Interviewer: The target is an acylphosphatase from Candidatus Methanollivieraceae: MRLKAMISGRVHDIGYRVFLTNIALEFGTDRFNVFNTFMEGKESVVCLIDAEEEILNALKERINTQIPDGVIIEEIKYADYKNTVPPIERCMQVLKNRRFLACENVPQQNVSFCVHQIRDLIAFSRHEIKDFVAYANL

The starting nanobody, numbered sequentially along its chain, is: EVQLQESGGGLVQAGGSLRLSCAASGSTSNIVQRGWYRQAPGKQREVVAVITSGGSTNYVDSVKGRFTISRDNAKNTVYLQMNSLKPEDTAVYYCNVLKWSGDSYSEWGKGTLVTVSS

Predicted starting complex, target first:
Amino acid sequence: MRLKAMISGRVHDIGYRVFLTNIALEFGTDRFNVFNTFMEGKESVVCLIDAEEEILNALKERINTQIPDGVIIEEIKYADYKNTVPPIERCMQVLKNRRFLACENVPQQNVSFCVHQIRDLIAFSRHEIKDFVAYANL
Amino acid sequence: EVQLQESGGGLVQAGGSLRLSCAASGSTSNIVQRGWYRQAPGKQREVVAVITSGGSTNYVDSVKGRFTISRDNAKNTVYLQMNSLKPEDTAVYYCNVLKWSGDSYSEWGKGTLVTVSS
Repeated sequence: MRLKAMISGRVHDIGYRVFLTNIALEFGTDRFNVFNTFMEGKESVVCLIDAEEEILNALKERINTQIPDGVIIEEIKYADYKNTVPPIERCMQVLKNRRFLACENVPQQNVSFCVHQIRDLIAFSRHEIKDFVAYANL
Repeated sequence: EVQLQESGGGLVQAGGSLRLSCAASGSTSNIVQRGWYRQAPGKQREVVAVITSGGSTNYVDSVKGRFTISRDNAKNTVYLQMNSLKPEDTAVYYCNVLKWSGDSYSEWGKGTLVTVSS
């Protein structure tokens, strides 16, 4: 089953997409995408998930109930999704690349912020590699 | 349904303090975030402070160090301690809860007016 989650609030540039991707990895979800957008001028994050109904219900509960530090939620809406959901590895690579590129172009006085962003990507990668190896049954 | 009742608004001089309270009653079991928003005349409603069910707090930059959100779970009440008030803090303050039941939805209080005179 394919699900679209539309999450509005103070949700950009605070590690929320990485947080959501880690939840998807925890549940062994292999079809997942997450991206920033604006809906009616408001910061929004969209998640696309393709999983069994039981897993989708557990993911919705986790997304609704676990709000990380720095995130403020105003609304979460769920809808059926009609298109193909890409492999989770695709969005993980996009998130790694965007964090790294942002730090390369940041003035020296903001290096501490960039170090925190890179650290989140490293922790995500360790969790990702461990779960990916187990899931792929290599 | 949840009902939200704000109290503690009023007129105060700049540099003064107020404490807002918001008591929740009715269906409160699926509340995952509580907070305060404000709306100044001619402006959009903006977030001031939130506290999650896990106890994490977040503030808008303009109130950090001056305002403190807290809660009393036994009374189903959240508080906003507002110190070092400025005229720019003049607004109607709205209590907010985020509930989930499939989707997540905000529920709002009626608001309490805070006026900070220079």

Designer: Every structure and binding outcome here comes from a model's predictions, and none is an experimental measurement.

Interviewer: In CDR3, the binder's D103 rests against target K77 and hydrogen-bonds to the backbone of Y78. What does D103N do?

Designer: Computed binding drops sharply. N103 keeps the Y78 bond but loses K77, and the binder's W100 and G102 lose contacts with target T65 and N64, respectively. Removing a negative charge beside a lysine may unsettle the loop in this background.

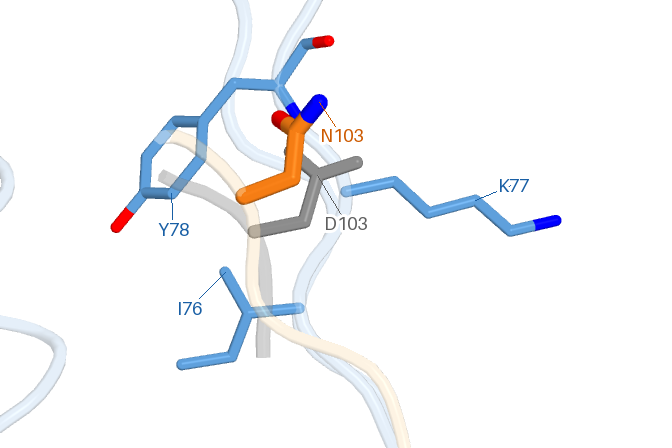
D103N beside target K77 and Y78, with the old side chain gray, the new one orange and target residues blue. In every panel, a dashed line is a polar contact in that particular model; a bond that most other predictions lack is treated as absent in the text.

Interviewer: What about T28I/W100Y/D103N? The binder's T28, in CDR1, has no steady contact, while W100, in CDR3, lies against the target helix at E61, N64 and T65.

Designer: It ranks far worse, and the model cannot place the binder confidently. D103N is already costly alone, so the other substitutions are hard to judge.

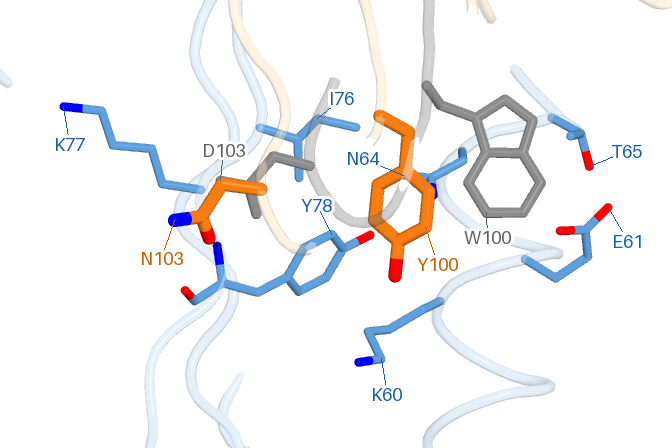
W100Y and D103N with target E61, N64, T65, K77 and Y78.

Interviewer: And W100F alone, putting a smaller ring against that helix?

Designer: Predicted affinity is much lower, with no reliable binding arrangement. Phenylalanine offers less surface than tryptophan and cannot donate a side-chain hydrogen bond, either of which could matter on this polar patch.

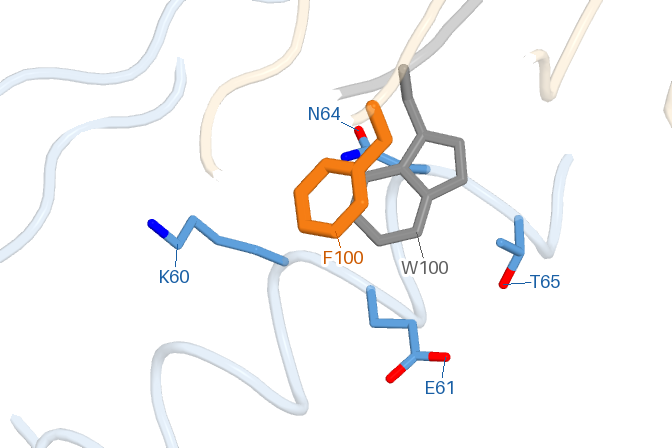
W100F near target K60, E61, N64 and T65.

Interviewer: How does W100Y/D103N fare, changing the helix and K77 contacts while keeping T28?

Designer: Far worse than the start, again without a convincing complex. The pair ranks poorly here with or without T28I.

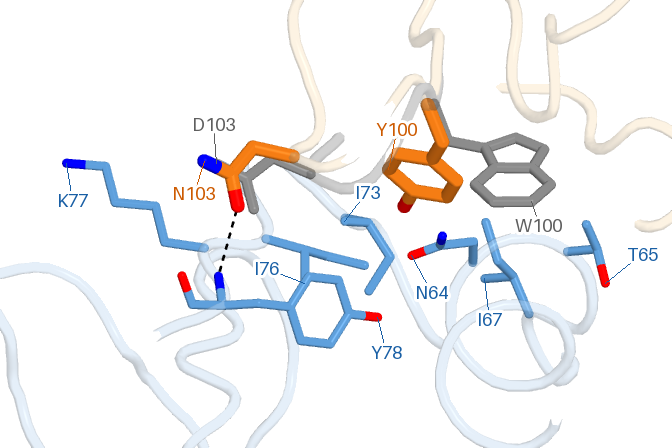
W100Y and D103N with target N64, T65, K77 and Y78.

Interviewer: Take Q33V/W100Q/S106H. What do the binder's Q33 and S106 touch?

Designer: Q33, in CDR1, meets target I67 and hydrogen-bonds to the I73 backbone. S106, in CDR3, bonds to the backbone of target E74. The mutant is much less likely to bind, by the model, and its placement is uncertain. Valine has no hydrogen-bonding side chain and glutamine has no ring, but the effects cannot be separated.

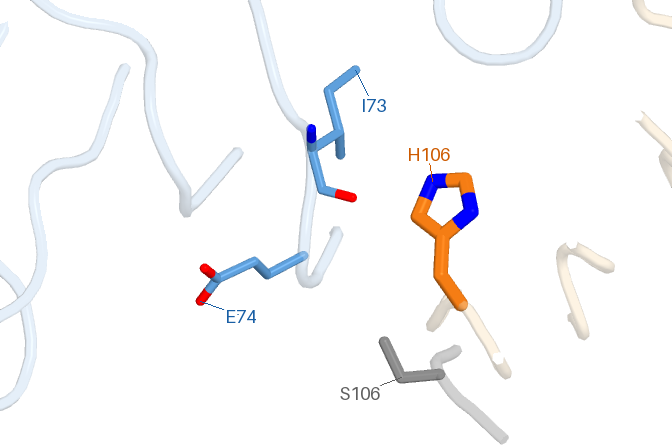
S106H beside target I73 and E74.

Interviewer: Y59R/W100R replaces the ring on the helix and a CDR2 tyrosine that only grazes target R10. What happens?

Designer: Predicted binding is far weaker, and no dependable complex emerges. R59 might repel target R10, or flexible R100 might cover the helix poorly.

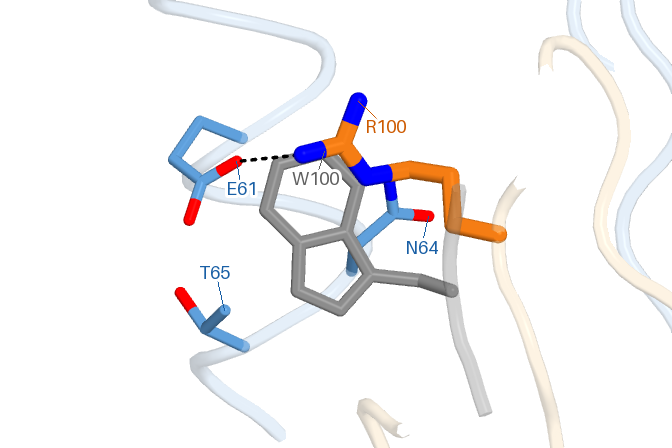
W100R near target E61, N64 and T65.

Interviewer: L98A/G102S/D103R is all in CDR3. The binder's L98 leans on target I73, G102 bonds through its backbone to N64, and D103 meets K77 and Y78. How does it rank?

Designer: Far worse, with the binding position unresolved. Lost hydrophobic bulk, a less flexible loop and a positive charge near target K77 are all possible causes.

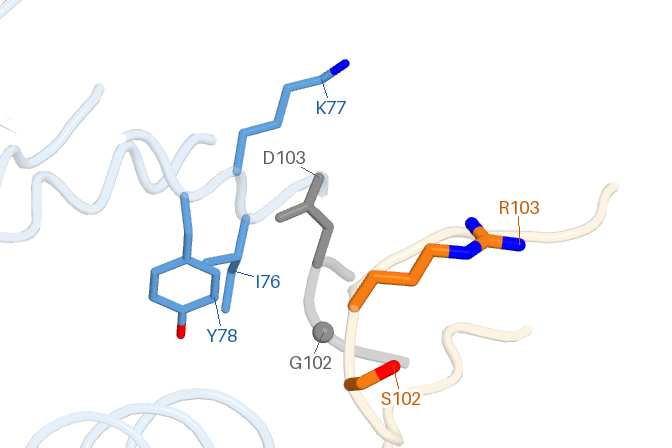
D103R and G102S overlaid on the starting complex, near target I76, K77 and Y78.

Interviewer: What of K99R, at a CDR3 position with no steady target contact?

Designer: Computed binding goes up, and this becomes the current lead. R99 makes no steady contact either, so the contacts do not explain the gain.

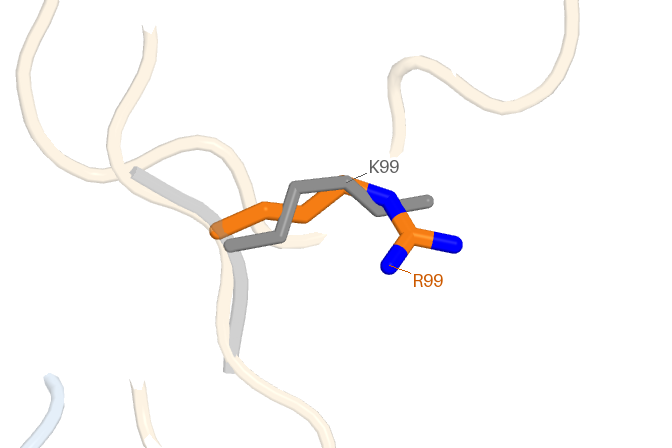
K99R, with no target residue close enough to be drawn.

Interviewer: With R99 in place, the binder's D103 still touches target K77 and Y78. What does D103N do now?

Designer: It ranks far below the current lead and cannot be confidently positioned. K99R does not make up for it.

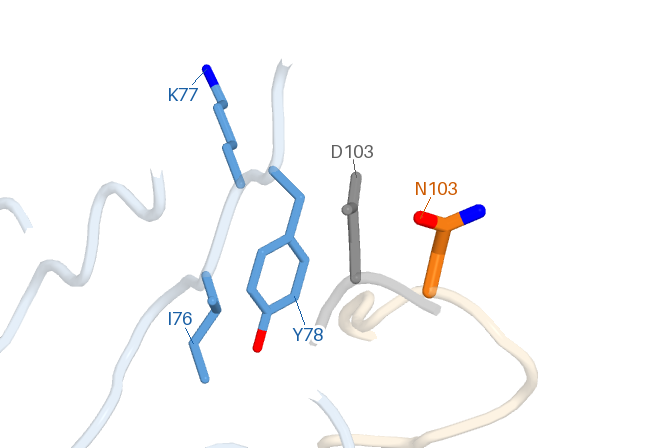
D103N beside target I76, K77 and Y78.

Interviewer: Which contacts does S56V/S104E/S106G involve?

Designer: The binder's S56, in CDR2, hydrogen-bonds to target D69. In CDR3, S104 bonds to target N64 and pairs backbones with I76, while S106 bonds to the E74 backbone. Predicted affinity is much lower, with no trustworthy arrangement. Three hydroxyls disappear, and glutamate may crowd the pairing with the target strand.

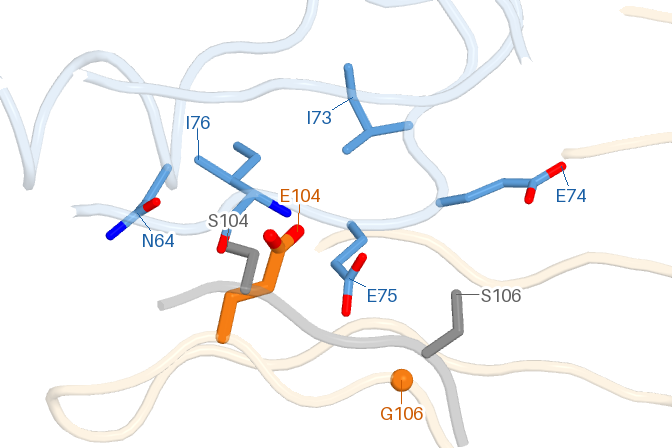
S104E and S106G overlaid on the current lead's complex, near target N64, E74 and I76.

Interviewer: Consider V32I/Q33N/D103N. In CDR1, V32 touches target T65 and I67, and Q33 touches I67 and I72 while bonding to the I73 backbone. D103 sits as before.

Designer: Predicted binding is stronger, so this becomes the current lead, with R99 retained. I32 lies against target N64 and I73, N33 keeps the I73 bond, and N103 holds both K77 and Y78. The binder's framework D61 gains a salt bridge to target R10, and V47 and L98 reach target E74. Meanwhile, the binder's G102 and S104 lose bonds to target N64, and S106 loses one to E74.

Since D103N alone is costly, the CDR1 pair probably compensates, perhaps by reseating the binder. Neither member can be credited individually.

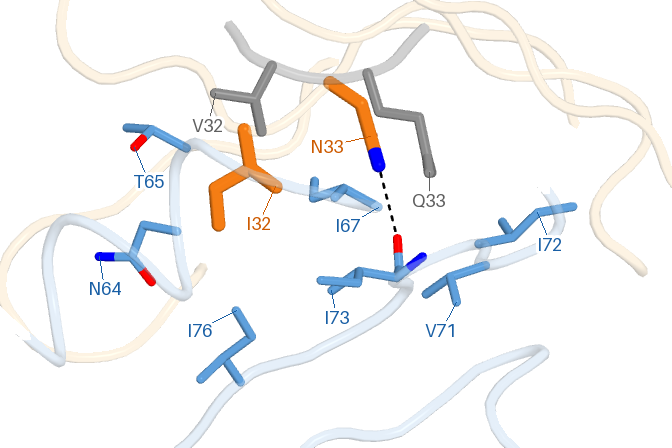
V32I and Q33N among target N64, T65, I67, I72 and I73.

Interviewer: And I32V/L98F/S104P? The binder's I32 meets target N64 and I73, L98 meets I73 and E74, and S104 pairs with I76.

Designer: It is far less likely to bind, by the model, which finds no convincing fit. Proline lacks a backbone NH and could break the strand pairing, though the other substitutions may contribute.

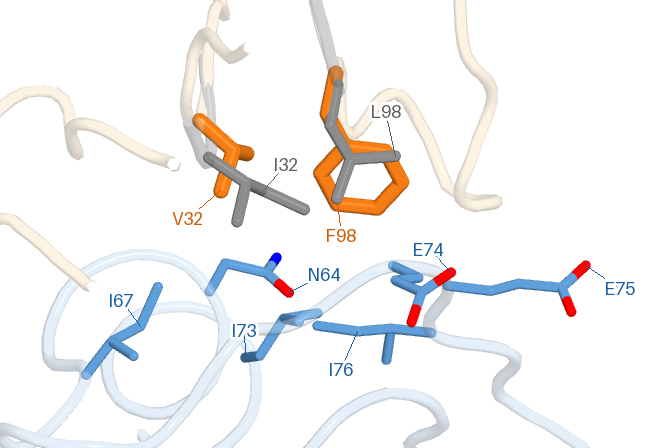
I32V and L98F overlaid on the current lead's complex, near target N64, I73 and E74.

Interviewer: What does T28I/W100Y do here? The binder's T28 still has no steady contact, and W100 now rests only on target N64.

Designer: It ranks better, and both substitutions join the current lead. Y100 lies across target E61, N64 and T65 and hydrogen-bonds to E61, while I28 has no steady contact. A tyrosine hydroxyl suits a glutamate, making Y100 the likelier contributor, though it is not isolated. These substitutions ranked far worse alongside D103N in the starting design, so they appear to depend on the intervening changes.

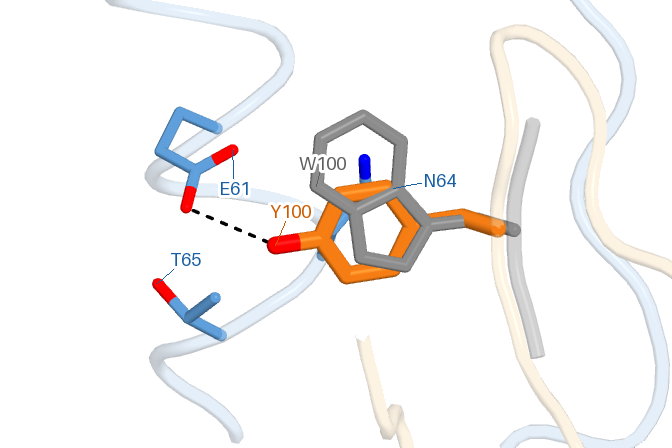
W100Y against target E61, N64 and T65.

Interviewer: The binder's S104 sits against target I76 and hydrogen-bonds to its backbone. What about S104M?

Designer: Computed binding falls steeply, and the binder's placement becomes uncertain. Methionine is longer and has no hydroxyl, so this spot probably needs a small hydrogen-bonding residue. That also fits the glutamate and proline mutants.

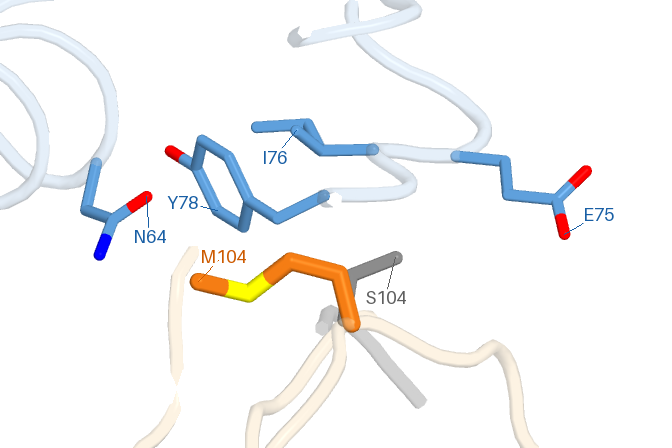
S104M near target N64, E75, I76 and Y78.

Interviewer: How about I32V/S56R/Y100W? The binder's I32 touches target N64, I73 and I76, S56 only brushes D69, and Y100 covers the helix.

Designer: Predicted affinity is lower. V32 keeps the same partners, and R56 meets target D69 and bonds to the I67 backbone. However, W100 retains only N64, and the binder's N103 loses target K77. Reduced helix coverage and the lost E61 bond plausibly outweigh the new contacts.

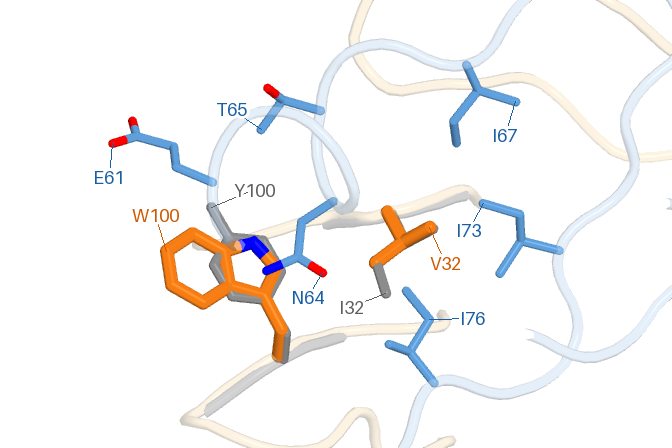
I32V and Y100W with target E61, N64, T65, I73 and I76.

Interviewer: The binder's L98 lies on target I73 and E74. What does L98R do?

Designer: Predicted binding is much weaker. R98 bonds to the backbone of target E74 and touches E74 and E75, but leaves I73, and the binder's framework Y37 loses E74. Hydrophobic contact with I73 seems to matter more than placing a positive charge near the glutamates.

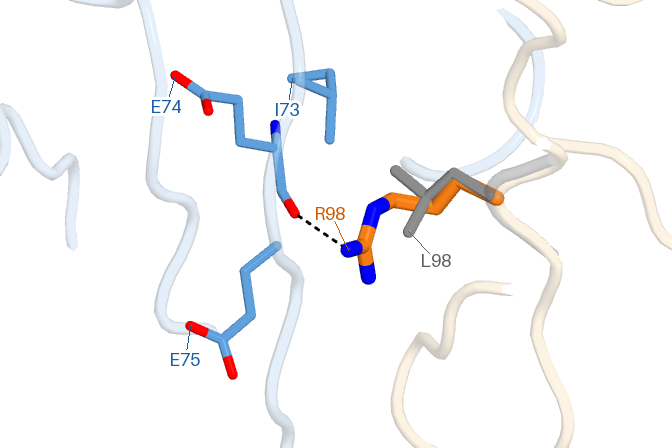
L98R beside target I73, E74 and E75.

Interviewer: And N33L/G102T/N103R? The binder's N33 bonds to the backbone of target I73, G102 skims N64 and Y78, and N103 meets K77 and Y78.

Designer: It ranks far worse, with no reliable complex. Leucine cannot make a side-chain hydrogen bond, threonine may strain the loop, and arginine may repel target K77. Their shares are unknown.

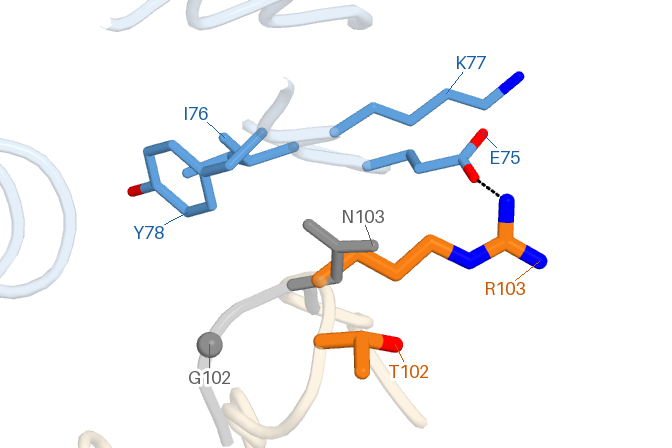
N103R and G102T near target E75, I76, K77 and Y78.

Interviewer: Which design is best overall?

Designer: The one carrying T28I/V32I/Q33N/K99R/W100Y/D103N. It ranks far better than the start and has a confidently predicted interface: EVQLQESGGGLVQAGGSLRLSCAASGSISNIINRGWYRQAPGKQREVVAVITSGGSTNYVDSVKGRFTISRDNAKNTVYLQMNSLKPEDTAVYYCNVLRYSGNSYSEWGKGTLVTVSS

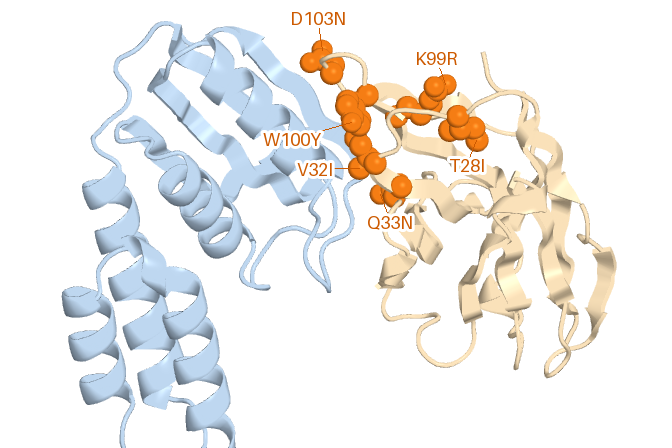
The final complex, with the target pale blue, the binder pale orange and side chains that differ from the start as orange spheres.

Interviewer: What does this target want from a binder?

Designer: The predictions favor hydrophobic contact with its isoleucines and hydrogen bonds to its exposed backbone from G70 to Y78. The binder's I32 and L98 cover target I73, V47 and V50 meet I72, and T52 meets I67. Small polar residues supply the backbone bonds: the binder's N33 to target I73, N58 to G70 and V71, S104 to I76, and N103 to Y78. The binder's Y37 rests on target E74, and its D61 pairs with target R10.

On the target helix, they favor an aromatic residue that can donate a hydrogen bond at binder position 100, with tyrosine reaching E61 in the best design. Y100 and N103 are favored only in designs that also carry I32, N33 and R99, so they should not be assumed to transfer alone. The predictions disfavor arginine at binder position 98, methionine at 104, and phenylalanine at 100 in the starting background. Proline or glutamate at 104 and arginine at 103 also look unfavorable, although they appear only in combined mutants.